Designing a minibinder against adenosylcobinamide kinase

How do you cover a surface that is part charge and part grease? This site on adenosylcobinamide kinase from Lentisphaerota combines a glycine-rich loop with exposed backbone, an acidic loop, and a patch of leucines and phenylalanines. Burying the polar groups costs hydration, which a binder must repay with hydrogen bonds and close packing.

Target sequence: MSNRIVLVTGGARSGKSRFSEGLVLQSEGNPFYIATCPVLDDETADRVRRHRLRREAANWTTIEEERNLVGAVRLAAAEDAGAVLIDCLTLWINNLLFEDPGLSEDGMARKAEELVAALREGPPVCVLVINEVGLGIVPESPLSRRFRDLSGRCAQIVAAAADEVYFTVAGIAKRIK

Starting binder, 77 residues: MSEFERQVQEVKEAMKPAKEMLVEDSEKDLKAFRRLQTVLHLIDEADEARDQKSSLRKLRDVADILVAIKEEKEARQ

Predicted starting complex, target first:
């Protein structure tokens, strides 16, 4: 087994981003950042659908990709990434739900399994971030419930496949797998 | 107050009315729901950013969402 998959989960302001970045920066080689946040300063649909590579301050290479995480992971590997940070699965699921309002839990599971398969063939270290949405107040709306259920299914599949799982709270990371 | 702190405060104040509208709309509208999750994520990331440049970039993305919401509201009228 050659590569390492790490899942980091936690709530807002829990320290998950700083901890996850630290894991990637401790790894050898070039750090890559896969940003799933929608690209909002580019107004055309064509720009939204394309991978966008850019160099950020100092060390990081950023891939902007809203939906095709498998393609983004493969691109990072083809560019000889030593480690990749996927920030974040929460917005990835958000983007998928927007694109396919009928996305089922089984459909989400299939997409998560495809991502895991790509990660296993991907860069030496893959760190993924997901927000903890399952421990809060039960959402009142149908969309919030669907989002929670899809997020939970994705997290279960990724965590089952990951070599390590961390839970962050109050700035402290605890390894739970 | 530093220029960074002023810019942060300016974005947060501009967000208040848009956030209330987004929360209401997000109950039934996938576009509003997506934007609400994106805004919440960006603010969280800006608060955890390792430097001011990274923080301001994320807050600029929030401002772009707010502008888009305003433009769409005006187009519906």
């Amino acid at each position: 087994m050659s590569n390492r998959i790490v899942l980091v989960t936690g709530g807002a302001r829990s320290g998950k981003s700083r901890f996850s970045e630290g894991l990637v920066l401790q790894s050898e080689g070039n750090p890559f950042y896969i940003a799933t946040c929608p690209v909002l300063d580019d107004e055309t649909a064509d720009r939204v659908r394309r991978h966008r590579l850019r160099r950020e301050a100092a060390n990081w290479t950023t891939i902007e990709e809203e939906r095709n995480l498998v393609g983004a992971v493969r691109l990072a590997a083809a560019e000889d990434a030593g480690a990749v940070l996927i920030d974040c699965l929460t917005l990835w699921i958000n983007n998928l739900l927007f694109e396919d309002p009928g996305l089922s839990e089984d459909g989400m599971a299939r997409k998560a399994e495809e991502l895991v398969a790509a990660l296993r063939e991907g860069p030496p270290v893959c760190v993924l971030v997901i927000n903890e949405v399952g421990l809060g107040i039960v959402p009142e709306s149908p969309l919030s419930r669907r989002f929670r259920d899809l997020s939970g299914r994705c997290a279960q599949i990724v965590a089952a496949a990951a070599d390590e799982v961390y839970f962050t709270v109050a700035g402290i990371a605890k390894r739970i797998k | 107050m530093s220029e960074f702190e002023r810019q942060v405060q300016e974005v947060k104040e501009a967000m208040k009315p848009a956030k209330e509208m987004l929360v209401e709309d997000s109950e039934k509208d996938l576009k509003a729901f997506r934007r609400l999750q994106t805004v919440l994520h960006l603010i969280d990331e800006a608060d955890e950013a390792r430097d001011q440049k990274s923080s301001l970039r994320k807050l600029r993305d929030v401002a772009d969402i707010l502008v888009a919401i305003k433009e769409e509201k005006e187009a519906r009228q």

All structures and binding changes here are computed predictions, and none has been confirmed by measurement. The binder has three helices, and the second makes most of the starting contacts. Each trial mutates the running best, which is initially the starting binder.

1. Re: D29W+D44E on this binder, it is predicted to bind the target more loosely. Binder D29, in a loop, only grazes target L143. Binder D44, on helix 2, sits against target A12, hydrogen-bonds to the R13 backbone and forms a salt bridge with K16. A longer acid could overshoot those partners, but the variant cannot be placed reliably and either mutation could be responsible.

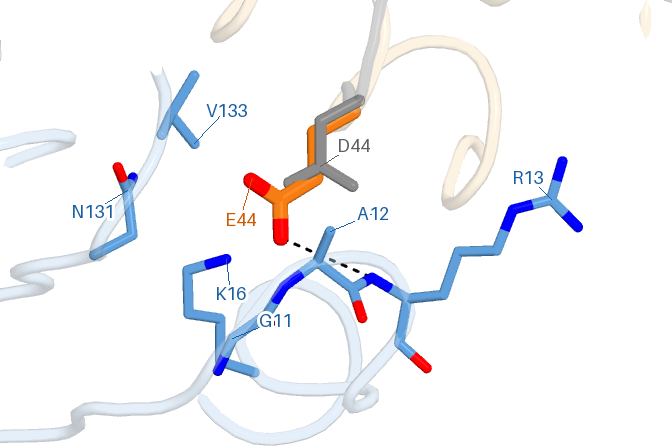
D44E near target A12, R13 and K16, with the old side chain gray, the new one orange and target residues blue. These views use one predicted model apiece and draw its polar contacts as dashes; the text goes by what most predictions agree on, which may be fewer bonds.

2. When S26Y is introduced, the modelled complex is weaker. Binder S26, on helix 1, makes only glancing contact with target L143. There may be too little room for a ring, although the variant's position is too uncertain to show a clash.

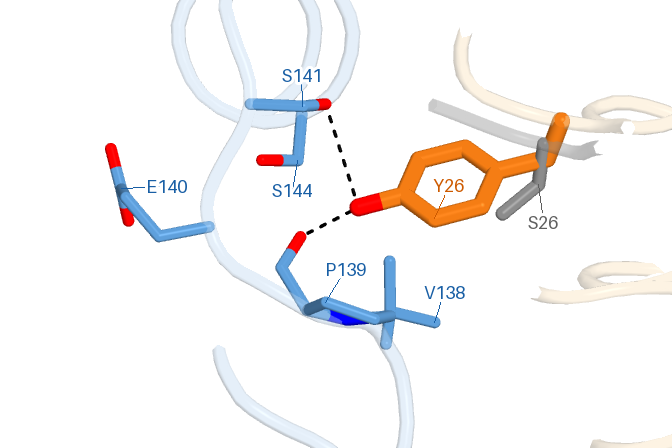
S26Y beside the target stretch from V138 to S141, and S144.

3. Here's what D29M+L30M does to this binder: it lowers predicted affinity. Binder D29 contributes little contact, while L30 on helix 2 nestles against target L97, P101 and L143. Flexible methionine might fill that patch less well, but with two mutations and no dependable model of the complex, that is a guess.

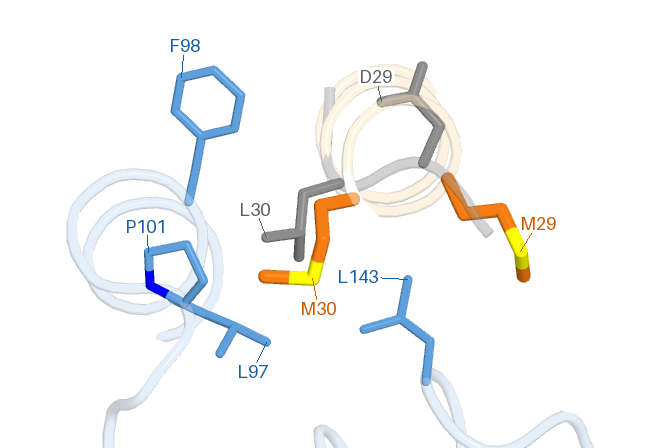
D29M+L30M with target L97, F98, P101 and L143.

4. Re: D47Y, the binder is expected to hold the target about as well as the running best does. On helix 2, a salt bridge to target R13 gives way to a ring lying against that arginine, plausibly an even trade. Binder L40 also reaches target I137, while binder R50 approaches the like-charged target R18. The mutation is not kept.

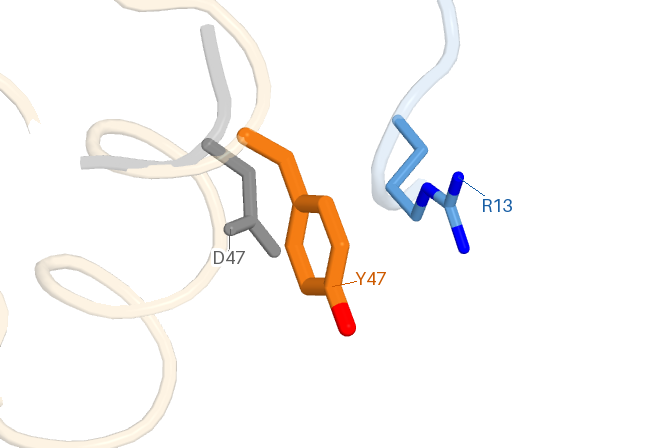
D47Y next to target R13.

5. When R50Y is introduced, predicted binding is essentially no different. This binder loop position swaps a salt bridge with target E21 for contact with L25. Binder H41 gains a hydrogen bond to target D87, and binder E48 engages target R13. The gains and the loss seem to cancel, so the starting binder remains the running best.

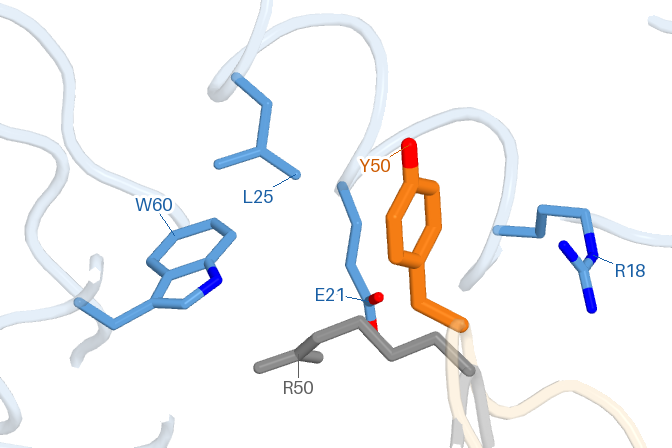
R50Y among target R18, E21, L25 and W60.

6. Here's what S26F does: it reduces computed affinity. The serine only brushes target L143, and the phenylalanine variant has no trustworthy placement. Since tyrosine fares similarly, ring bulk is a likelier problem than tyrosine's hydroxyl.

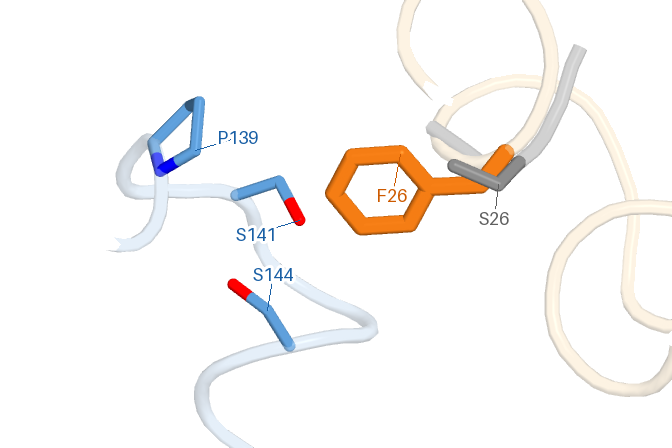
S26F near target P139, S141 and S144.

7. Re: R34K+H41N, the prediction is looser binding. On helix 2, binder R34 lies against target P38, N94 and F98, hydrogen-bonds to N95 and pairs with E66. Binder H41 rests on target C88 and L91. Both replacements are smaller and probably cover less surface, but the resulting complex is too uncertain to say which matters.

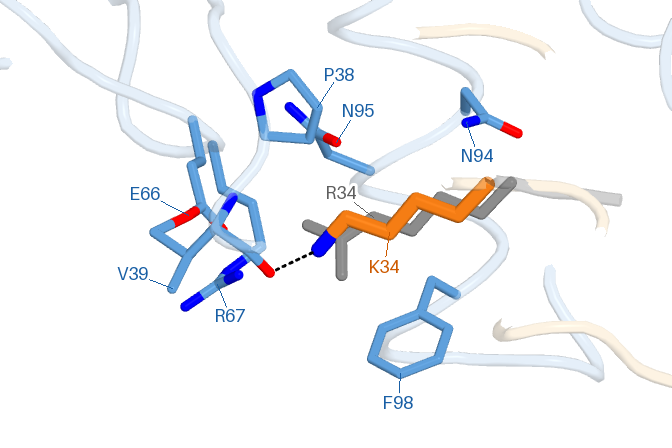
R34K with target P38, E66, R67, N94, N95 and F98.

8. When D61E is introduced, the complex is predicted to be much tighter. Binder D61, on helix 3, hardly reaches target L40, whereas E61 rests against target L53 and the binder shifts on the target. Binder S54 gains a hydrogen bond to target E56, though binder K12 moves near the like-charged target R13. The extra methylene may permit better seating, but these contacts do not fully explain so large a gain. This becomes the running best.

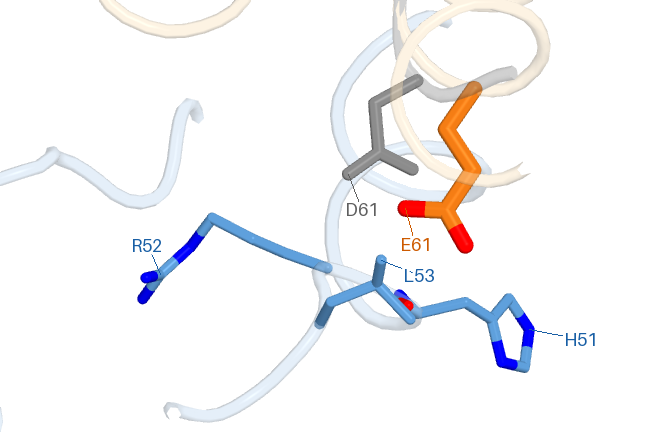
D61E near target H51, R52 and L53, with the D61 binder superimposed on the variant's pose.

9. Here's what R34W+S54T does to this binder: it raises predicted affinity. Binder W34 keeps arginine's contacts with target P38, N94 and F98, including the backbone hydrogen bond to N94 and the hydrogen bond to N95, and adds L40. It gives up the E66 salt bridge but escapes the positive charge of R67. Binder T54, on helix 3, loses the bond to target E56, and binder H41 moves from target C88 to C37. Binder L30 and E48 also lose contact with target L143 and S14, respectively. The indole is a plausible source of the gain, though this trial cannot separate the mutations. Both are carried forward.

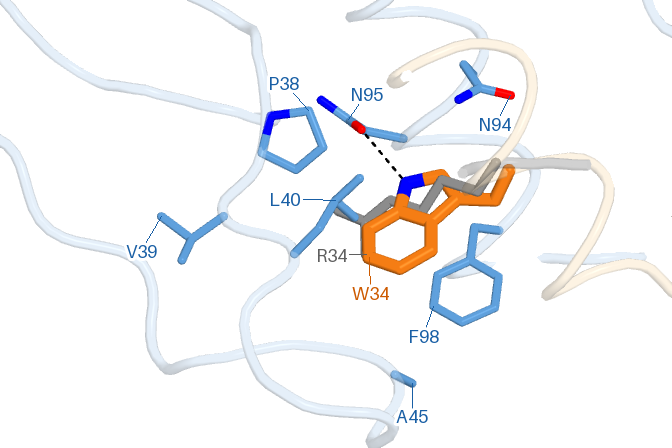
R34W with target P38, L40, N94, N95 and F98.

10. Re: D44Q+E48H, the binder is predicted to bind far more loosely. Both original acids on helix 2 hydrogen-bond to the target R13 backbone, and D44 also pairs with target K16. This type of loop normally cradles phosphate, so removing negative charge plausibly hurts. No reliable placement emerges, and the individual effects are unknown.

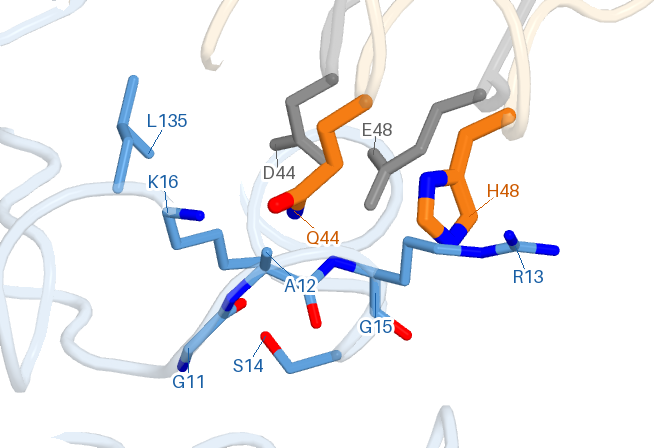
D44Q+E48H beside target G11 to K16, with the variant superimposed on the earlier design's pose.

11. When L30Y+K31R is introduced, modelled binding is about the same. Binder Y30 keeps target L97 and P101 but trades F98 for L143. Binder R31 stays against target F98 and adds a salt bridge to D41, while binder E48 bonds to the target G15 backbone. An exposed salt bridge often gains little over hydration, which may apply here. Neither mutation is kept.

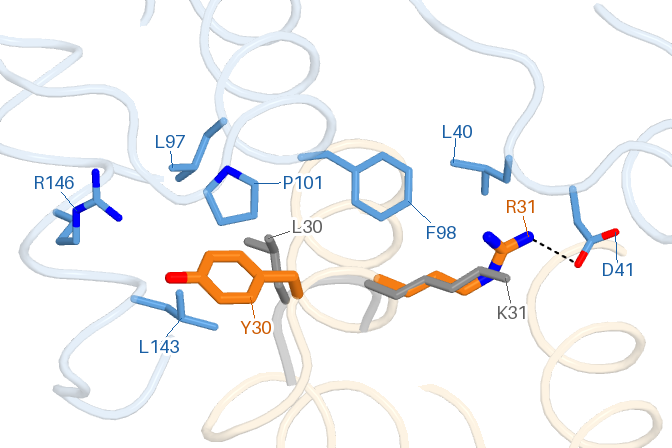
L30Y+K31R with target D41, L97, F98, P101 and L143.

12. Here's what E27I does: it leaves predicted affinity roughly unchanged. Either side chain on helix 1 leans on target P139, so the charge seems unimportant. Elsewhere, binder E48 and R50 gain polar contacts with the target, while binder H41 loses target C37. E27 stays.

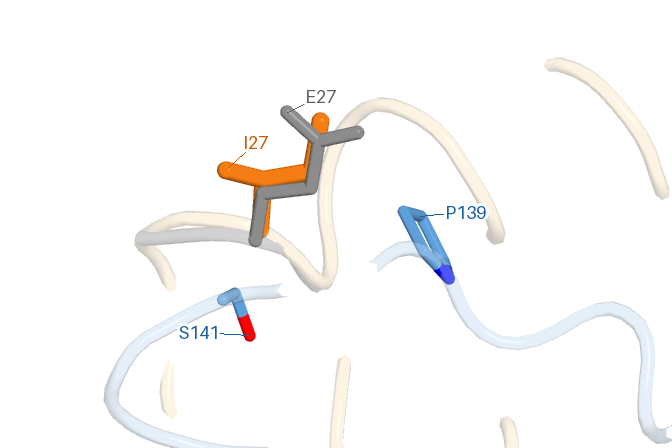
E27I beside target P139 and S141.

13. Re: L40F+E72Y, the variant is expected to bind much like the running best. Binder L40, on helix 2, touches target L135, but F40 finds no lasting partner. On helix 3, binder Y72 keeps the contact with target E43 without the acid-to-acid repulsion. These effects may offset each other or both be small, and the pair is dropped.

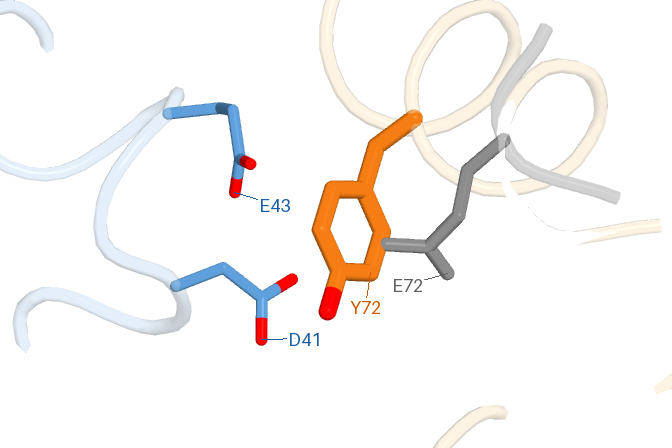
E72Y near target D41 and E43.

14. When L30F is introduced, the predicted complex is about as tight as before. Like tyrosine, the new ring touches target L97 and P101 and exchanges F98 for L143. The patch seems to accept a ring without rewarding it, so L30 stays.

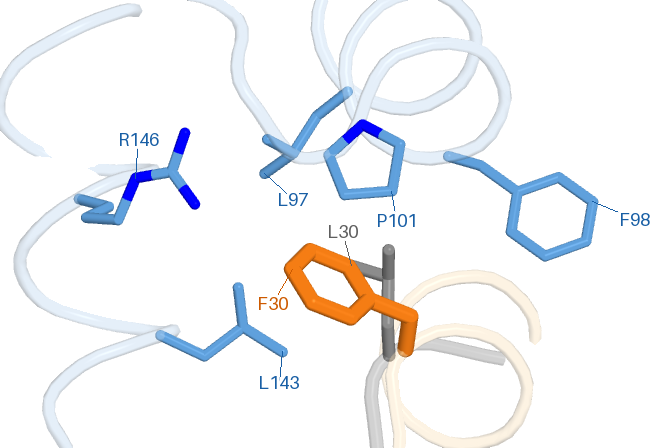
L30F among target L97, F98, P101, L143 and R146.

15. Here's what W34Y does to this binder: it sharply lowers predicted affinity. Tyrosine keeps target P38, F98 and the backbone bond to N94, but loses L40 and touches N95 without hydrogen-bonding to it. Extra contacts from binder E48 to target S14 and G15 do not compensate. This single mutation suggests that tryptophan's breadth and hydrogen-bond geometry matter more than aromaticity alone.

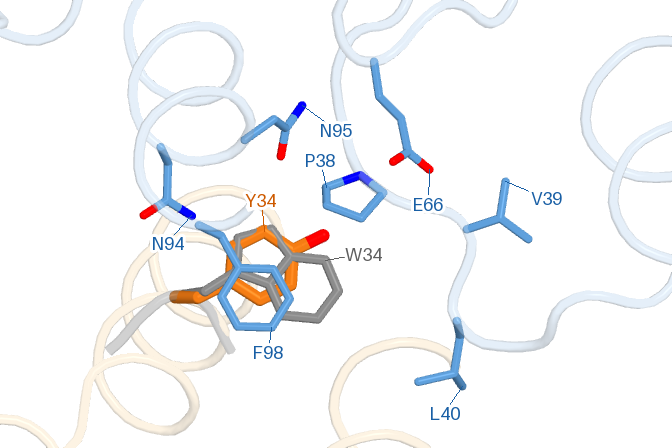
W34Y with target P38, L40, N94, N95 and F98.

16. Re: L36R, the computed binding is far looser. Binder L36, on helix 2, only skims target V138, and arginine makes no persistent target contact. Binder Q37 also loses target F147. Those changes seem small for such a drop, and the leucine may be supporting the binder's own fold.

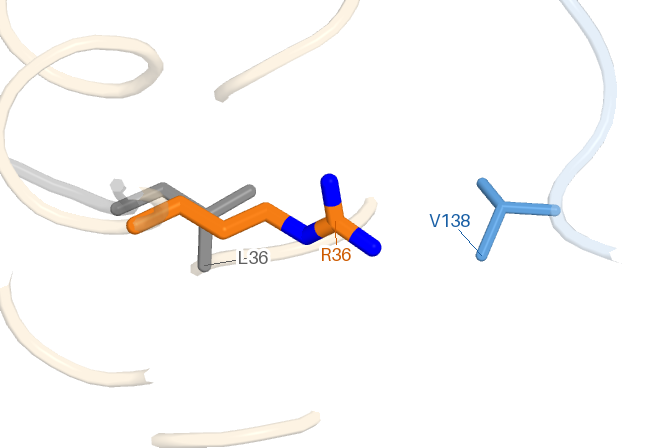
L36R next to target V138.

17. When T38I is introduced, the complex is predicted to be tighter. Both side chains on helix 2 contact target P38 and L40, but isoleucine replaces a hydroxyl with hydrocarbon, probably a better match for these nonpolar partners. Binder W34 also reaches target R47, and binder R35 gains a hydrogen bond to the target A45 backbone and a salt bridge with D46. The mutation is kept.

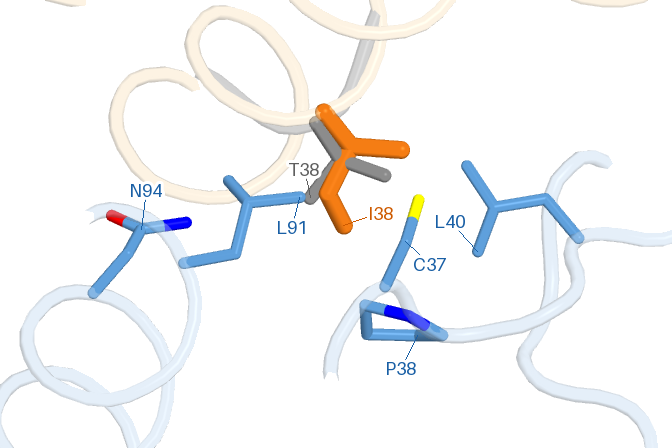
T38I with target C37, P38, L40, L91 and N94.

The best design overall carries R34W+T38I+S54T+D61E. It is predicted to bind far better than the starting binder, with a confidently modelled interface.

Final sequence: MSEFERQVQEVKEAMKPAKEMLVEDSEKDLKAFWRLQIVLHLIDEADEARDQKTSLRKLREVADILVAIKEEKEARQ

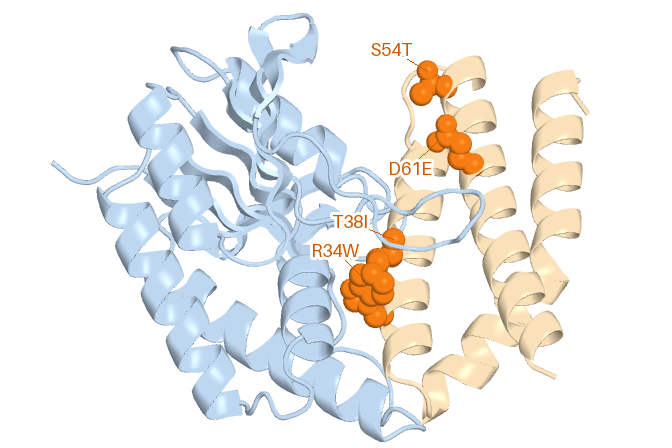
The final complex, with the target pale blue, the binder pale orange and the side chains that differ from the start as orange spheres.

So what does this target want? The predictions favor a helix with a hydrophobic section and an acidic one. In the first, binder position 34 does best with tryptophan, which spans target P38, L40 and F98 and hydrogen-bonds to N95. Position 38 prefers nonpolar isoleucine to threonine. Position 30 accepts leucine or a ring, while F33 and Q37 cover target F147 and H41 covers L91.

In the acidic section, the predictions favor leaving binder D44 and E48 against the target's glycine-rich loop, although neither is tested alone. On helix 3 they strongly favor glutamate over aspartate at 61, perhaps indirectly, since E61 has no steady target contact in the final model. Binder positions 27, 47 and 50 tolerate the uncharged replacements tried, without benefit.

The predictions argue against rings at binder position 26, tyrosine at 34 and arginine at 36. Positions 26, 36 and 61 all have scant contact before mutation, so a light touch on the target does not mean a position is free to change.